Q: A tryptophan sits on a helix beside a largely hydrophobic stretch of sheet in our target, a methyltransferase domain-containing protein from an Acidobacteriota bacterium.

The target sequence is: MFPPPIDVLDLGCGTGRYFWALTGVRSLVGLDASAAMLEEARRPYNADRIGAPSVSLVQGDLLTHRFEAARFDLVYSVGVLAEHVPFDEPLVARLVQWLKAGGRFAFTAVHPASPSIPRTLGRRIGEGIVPAMRGRVRRGLRRRLLAGGLYADEERVRELLRPRFAVESLERIESEAHLHCLCVARKVSG

The starting design, a 91-residue minibinder, is: SEVFEAIRSMSNEELTDLVERAKREGLSIDEIFERAVKHLSRARSSGGAPAASEAEAERSRSLAEAAAGFDPSDLSDFVLFLRLMAIVFSR

Structure prediction before any mutation:
């Protein structure tokens, strides 16, 4: 017996690049703040291979947008959190509401040990601080950035997710010039 | 589970190569997973790489590259996506 098809949210979907690669999907919602990205997402990469019978594109601010409670079996987000969008308590609280009991949140978040600084973060810091003097200053800045949701190490990921989520997998992975937390968490039933 | 093990056993370089081929050939996600399992099977048995027609391989690569348009940032994010989906769907 096959599991029933699931309802999925692509949080920060951009041009809908991954829509074709999803399987077992009943409905797929792509949320992105950029009208230009969503216009391209009307004809996403490999559109003729999209298996989901229902695909809806929603323009909305990832920081403030609301969905109905218990709407999704899976929310995924790749290359968005702790880079373009803060990974913080308000976001997690919304995800808890949006996910069905037993639903999953699958995401990447830029790790503070990343050798490169995200473009948005680099502009905000903007200071050429001598490396030898950066130790305590860098730790202080990283602490503030973690509190603001711009980086997420493993400890911060677990702190934000627990106890509402059970962390099923949490890995640190290098991709290109970035270091990411790669995480799958299941909403605790209740 | 076998798919999950296969994806996790691949280096980033190996998974990137698989994804590049998949984009060129227009593979479905299931076909990508099947290739990952085959890769793990070959690694366990010291398998040799099959020699497909070089002309066919070159033609397929060229057409896929023209249609797909490669972006290094896009490719690395797709690798991350595949690792997430392997965890979610492999159970």
């Amino acid at each position: 017996m096959f599991p029933p098809p699931i309802d999925v949210l692509d949080l920060g979907c951009g041009t809908g690049r991954y829509f074709w690669a999803l399987t077992g999907v009943r409905s797929l919602v792509g949320l992105d703040a950029s009208a230009a990205m969503l216009e391209e997402a009307r004809r996403p990469y490999n559109a003729d291979r999209i298996g989901a019978p229902s695909v809806s594109l929603v323009q909305g601010d990832l920081l403030t947008h609301r969905f109905e409670a218990a709407r999704f079996d899976l929310v995924y987000s790749v290359g968005v959190l702790a880079e373009h969008v803060p990974f913080d308590e308000p976001l997690v609280a919304r995800l808890v509401q949006w996910l069905k009991a037993g639903g999953r949140f699958a995401f990447t978040a830029v790790h503070p040990a990343s050798p490169s600084i995200p473009r948005t973060l680099g502009r905000r810091i903007g200071e050429g601080i001598v490396p030898a003097m950066r130790g305590r200053v860098r730790r202080g800045l990283r602490r503030r950035l973690l509190a603001g949701g711009l980086y997420a190490d493993e400890e911060r990921v677990r702190e934000l997710l627990r106890p509402r989520f059970a962390v099923e997998s949490l890995e640190r992975i290098e991709s290109e010039a970035h270091l990411h937390c790669l995480c799958v968490a299941r909403k605790v039933s209740g | 589970s076998e798919v999950f093990e296969a994806i996790r056993s691949m280096s980033n370089e190996e998974l990137t190569d698989l994804v590049e081929r998949a984009k060129r050939e227009g593979l479905s996600i299931d076909e990508i997973f099947e290739r990952a399992v085959k890769h793990l099977s070959r690694a366990r048995s010291s398998g040799g790489a099959p020699a497909a027609s070089e002309a066919e391989a070159e033609r397929s690569r060229s057409l896929a590259e023209a249609a797909a348009g490669f972006d290094p940032s896009d490719l690395s994010d797709f690798v991350l996506f595949l690792r997430l989906m392997a965890i979610v769907f492999s159970r």

What are the comparisons based on?

A: Structures and outcomes alike are computed predictions, not measurements. Each trial makes replacements in the template, the best binder so far, and is compared with it.

Q: The binder's Ile87, in its last helix, rests on the target's Ser169 and Val184. Is I87V favourable or unfavourable?

A: Neither; it is predicted to be neutral. Valine keeps both contacts, so the extra carbon seems dispensable. The template stays.

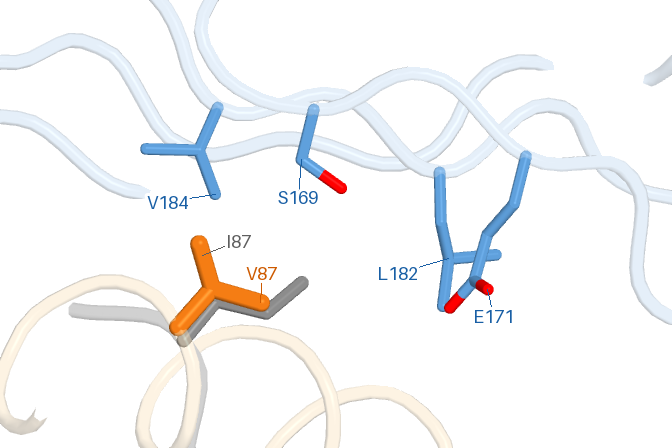
I87V near Ser169 and Val184, with the old side chain gray, the new one orange and target residues blue. The close-ups each come from a single predicted structure, whose polar contacts are dashed; only those that persist from model to model count as bonds in the text.

Q: The binder's Leu84 lies against the target's Ala106, Phe107 and Leu182, and its Arg91 is near the target's Arg104. True or false: L84F/I87L/R91E would outperform the template.

A: False, it is predicted to underperform badly, with no reliable placement on the target. Phenylalanine may crowd the sheet, but no replacement is isolated.

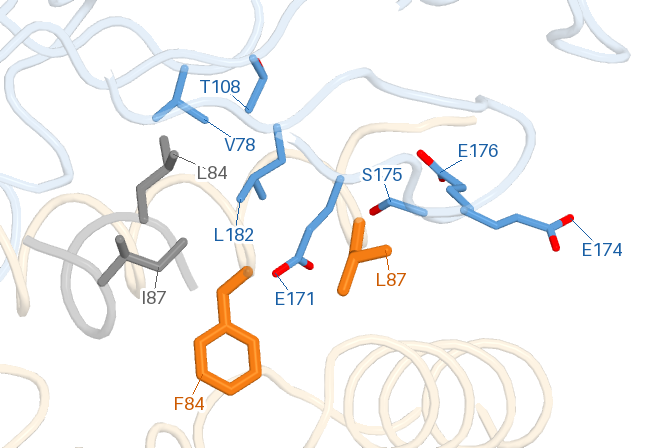
L84F and I87L laid onto the earlier pose, near target Val78, Thr108 and Leu182.

Q: L63A/R91S changes that same binder arginine and a leucine with no lasting target contact. Does it lose affinity?

A: No, it gains predicted affinity and becomes the template. Ser91 only grazes Arg104, and Ala63 makes no lasting contact. The binder's Leu27, Ile32 and Met85 gain contacts with the target's Arg49, Trp20 and Leu74, respectively. Relief of repulsion between the arginines is plausible, though either replacement could contribute.

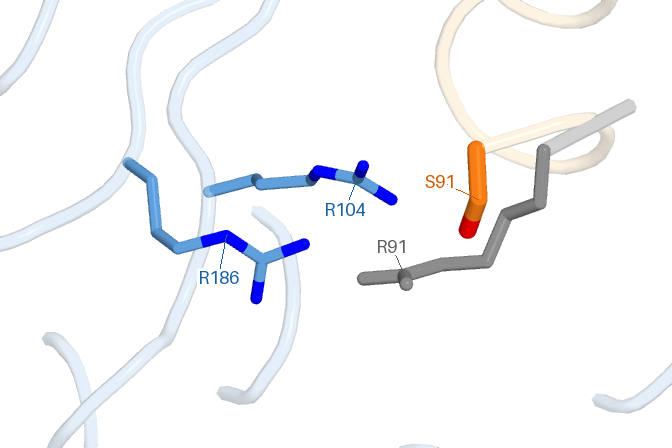
R91S beside target Arg104 and Arg186.

Q: L84V shortens the binder leucine lying on Ala106, Phe107 and Leu182. Is it predicted to bind more strongly?

A: No, more weakly, so the template stays. Valine loses Phe107, and the binder's Leu80 loses the target's Leu182. A shorter side chain probably underfills this spot.

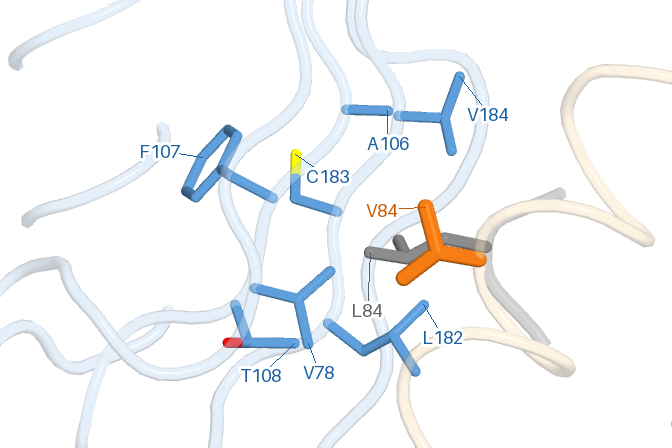
L84V against target Ala106, Phe107 and Leu182.

Q: The binder's Leu80 touches the target's Thr108, Ser175, His180 and Leu182. Does L80Y make a weaker binder?

A: Not weaker, just about equivalent in the prediction, and it is not kept. Tyrosine adds the target's Ile173 and hydrogen-bonds to Ser175, while the binder's Asn12 loses its bond to the target's Glu174 backbone. Gains and losses may cancel.

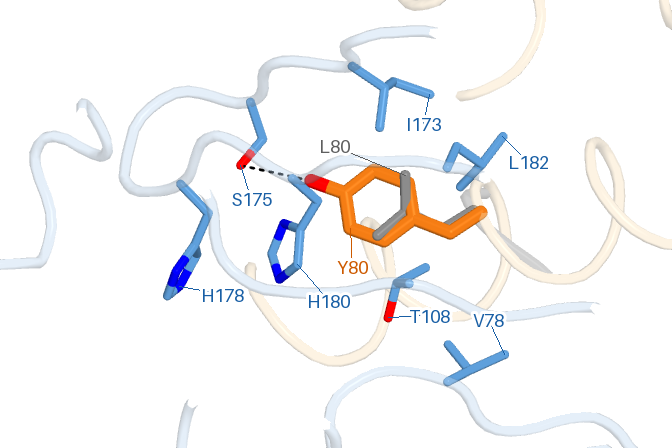
L80Y among target Thr108, Ile173, Ser175, His180 and Leu182.

Q: The template's Asn12 makes that backbone bond, and its Arg83 leans on the target's Ile173. Is N12H/R83S favourable or unfavourable?

A: Unfavourable, as modelled. His12 gives up the bond and only brushes the target's Glu176, while Ser83 touches Leu182 instead of Ile173. Either loss could matter.

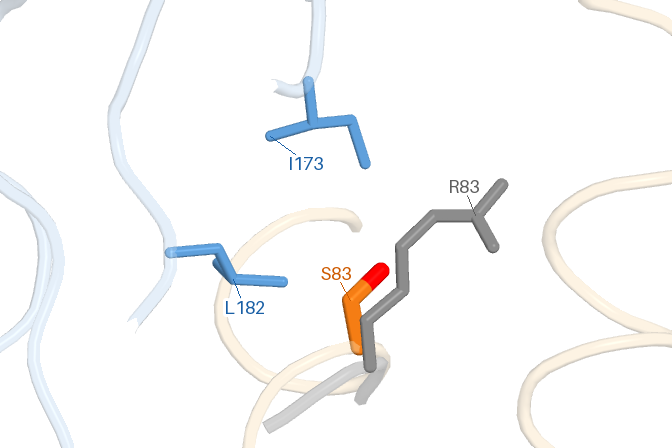
R83S near target Ile173 and Leu182.

Q: The binder's Pro72 grazes Glu176, its Phe78 meets the target's Tyr18, Trp20 and Ala21, and its Ile87 sits on Ser169 and Val184. True or false: P72A/F78Y/I87H would outperform the template.

A: False, it is expected to underperform. Ala72 and His87 keep the old partners, while Tyr78 leaves Ala21 and hydrogen-bonds to the target's Trp20 and Arg17 backbone. Polar groups may suit these hydrophobic contacts poorly, but the blame cannot be assigned.

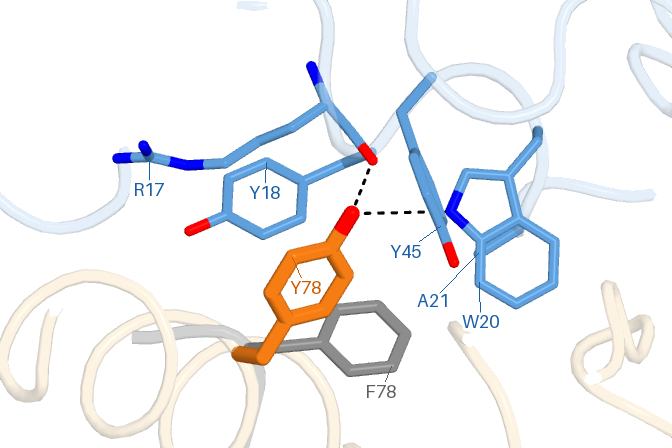
F78Y beside target Arg17, Tyr18, Trp20 and Ala21.

Q: I29L/I87V pairs the earlier valine with a change to the binder's Ile29, which nestles against Trp20 and Ala21. Does it lose affinity?

A: Yes, predicted affinity falls. Val87 keeps its contacts, but Leu29 only skims the target's Ala21 and Thr23. Since I87V looked neutral on the starting design, looser packing at position 29 is the likelier cause here.

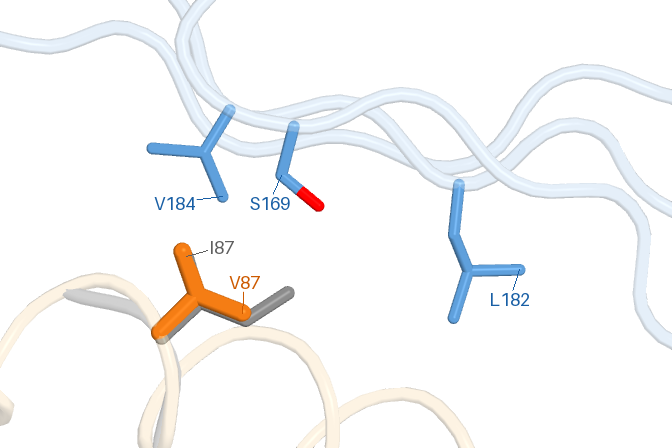
I87V near target Ser169, Leu182 and Val184.

Q: The binder's Phe81 sits among the target's Tyr18, Ala21, Leu22, Tyr76 and Val78, between the patches covered by binder Phe78 and Leu84. Is F78Y/F81V/L84F predicted to bind more strongly?

A: No, far more weakly, and no convincing complex emerges. Valine may leave a hollow while Phe84 crowds the sheet, though their effects cannot be separated from Tyr78's.

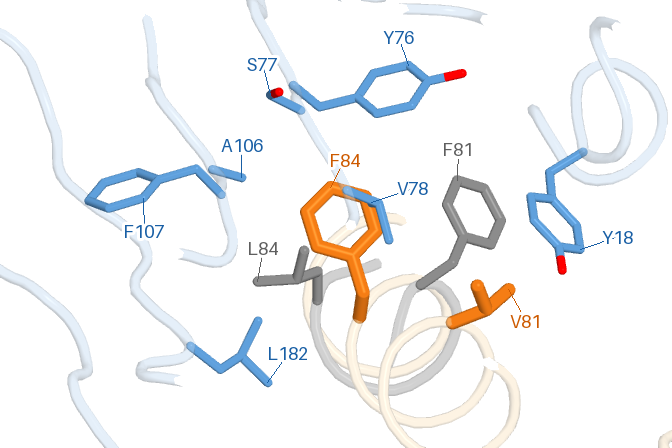
L84F and F81V near target Tyr18, Tyr76, Val78, Ala106 and Phe107.

Q: L84D puts aspartate where the binder's leucine meets Ala106, Phe107 and Leu182. Does that make a weaker binder?

A: Yes, a far weaker one in the prediction, without a dependable binding position. Burying a charge against hydrophobic residues is probably too costly.

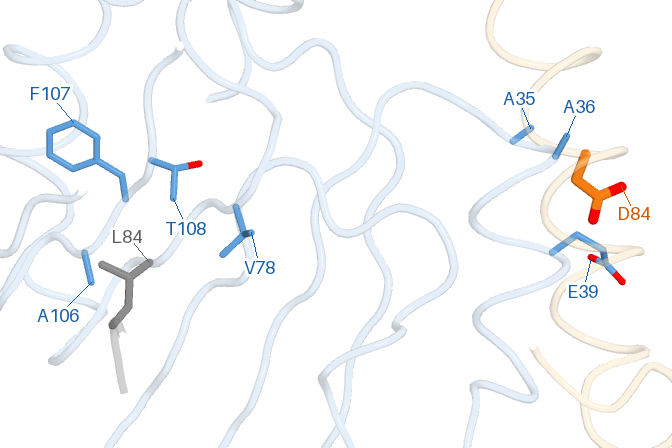
L84D laid onto the earlier pose, near target Val78, Ala106 and Phe107.

Q: The binder's Asp30 hardly reaches the target's Thr23. Is D30E favourable or unfavourable?

A: Neither; it is modelled as neutral, so the template stays. The longer glutamate rests on Thr23, but the binder's Leu27 and Met85 lose their contacts with Arg49 and Leu74, perhaps offsetting that gain.

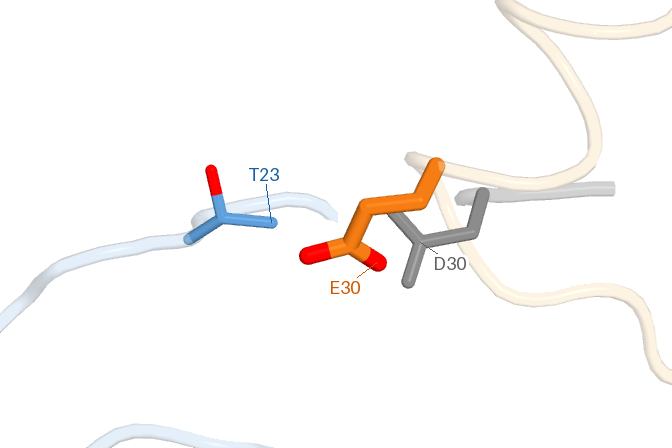
D30E beside target Thr23.

Q: True or false: L84T, at the binder leucine facing Ala106, Phe107 and Leu182, would outperform the template.

A: False, it is predicted to underperform. Threonine touches Val78 and Ala106 but loses Phe107 and Leu182. Like valine, it seems too short, and it adds a hydroxyl in hydrophobic surroundings.

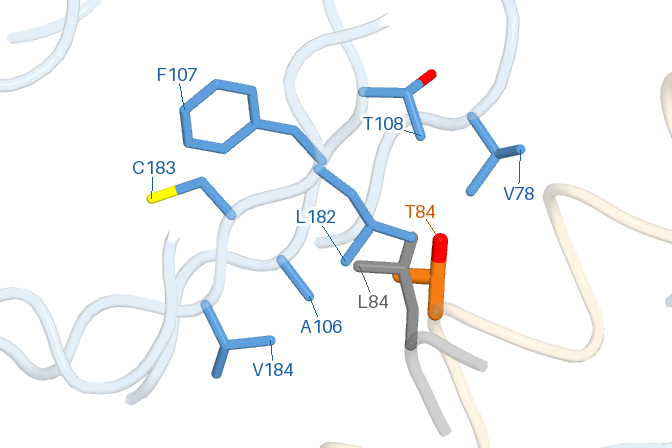
L84T near target Val78, Ala106, Phe107 and Leu182.

Q: The binder's Ser28, in a loop, grazes Trp20 and Arg49. Its Ile29 meets Trp20 and Ala21, and its Leu80 meets Thr108, Ser175, His180 and Leu182. Does S28K/I29L/L80Y lose affinity?

A: No, it shows a large predicted gain and becomes the template. Lys28 hydrogen-bonds to the backbones of Trp20 and Arg49 and lies along Thr23. Leu29 forms a backbone hydrogen bond with Ala21 and contacts Leu22, while Tyr80 again reaches Ile173 and bonds to Ser175. Neither I29L nor L80Y brought a gain in earlier trials, so lysine may help seat the loop, but it is never tried alone.

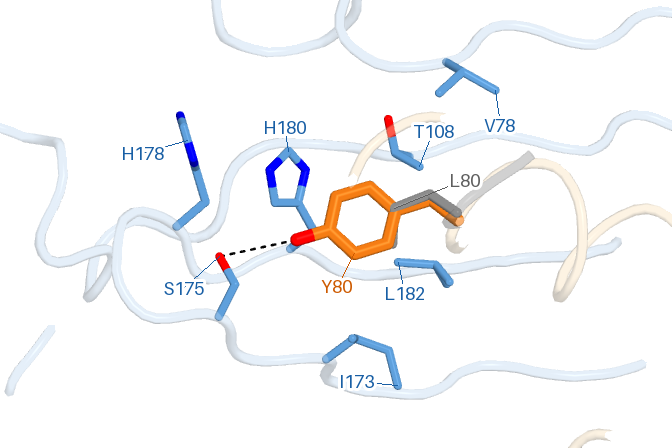
L80Y among target Thr108, Ile173, Ser175, His180 and Leu182.

Q: Y80F removes the binder hydroxyl that bonds to Ser175. Is it predicted to bind more strongly?

A: Yes, and it becomes the template. Phenylalanine still touches Thr108, Ile173, Ser175, His180 and Leu182. The hydrogen bond may not repay the cost of stripping water from the hydroxyl.

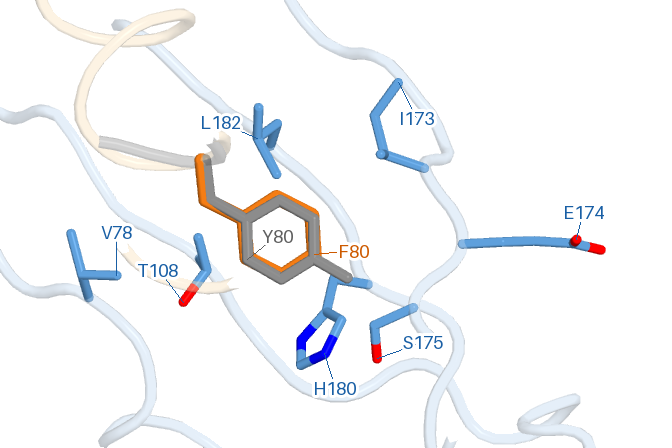
Y80F among target Thr108, Ile173, Ser175, His180 and Leu182.

Q: The binder's Phe89 rests on the target's Ile6. Does F89Y make a weaker binder?

A: Yes, a far weaker one, as computed. The binder docks differently, with Tyr89 against Arg17 and Tyr18. The hydroxyl may be unwelcome near Ile6, but the contacts do not explain so large a shift.

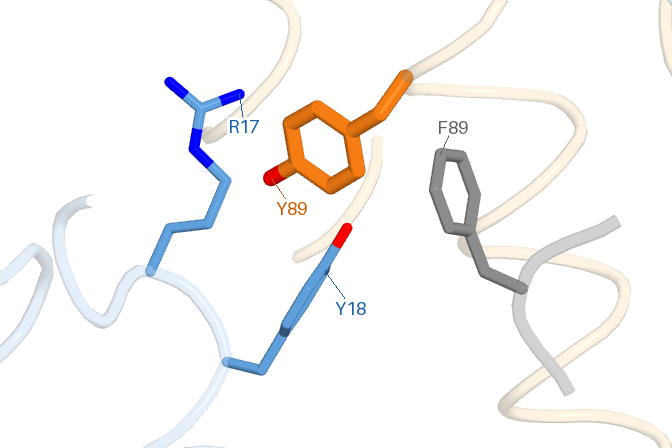
F89Y near target Arg17 and Tyr18, with the old binder laid onto the new pose.

Q: Which design is best overall?

A: The one carrying S28K/I29L/L63A/L80F/R91S, predicted to bind far better than the start, with a confidently modelled interface.

Its sequence is: SEVFEAIRSMSNEELTDLVERAKREGLKLDEIFERAVKHLSRARSSGGAPAASEAEAERSRSAAEAAAGFDPSDLSDFVFFLRLMAIVFSS

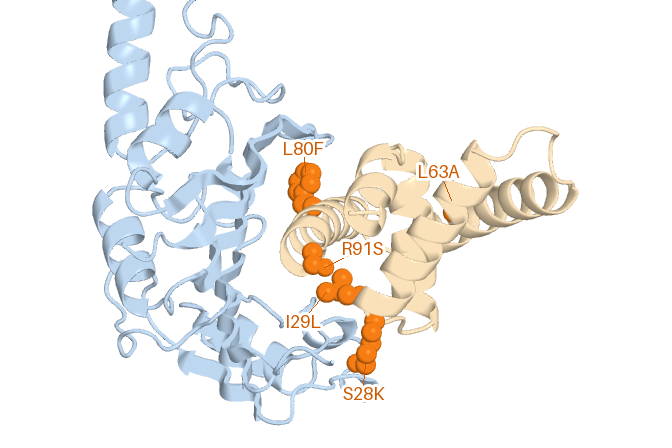
The final complex, with the target pale blue, the binder pale orange and side chains that differ from the start as orange spheres.

Q: What does this target want from a binder?

A: The predictions favor a helix with a hydrophobic face. At binder position 84, leucine beats valine, threonine and aspartate. At 80, phenylalanine beats tyrosine, and at 89 it does so by a wide margin. Position 87 accepts isoleucine or valine. The binder's Phe78 and Phe81 cover the target's Tyr18, Trp20 and Tyr76, and its Met85 and Val88 cover Leu74, though none of the four is changed alone.

Around that face, the best model has binder Asp74 and Asp77 pairing with the target's Arg17, Lys28 and Leu29 bonding to target backbone around Trp20, and a small, uncharged residue at 91 near Arg104. The predictions argue against shortening or charging position 84, and against adding hydroxyls to the rings at 80 and 89.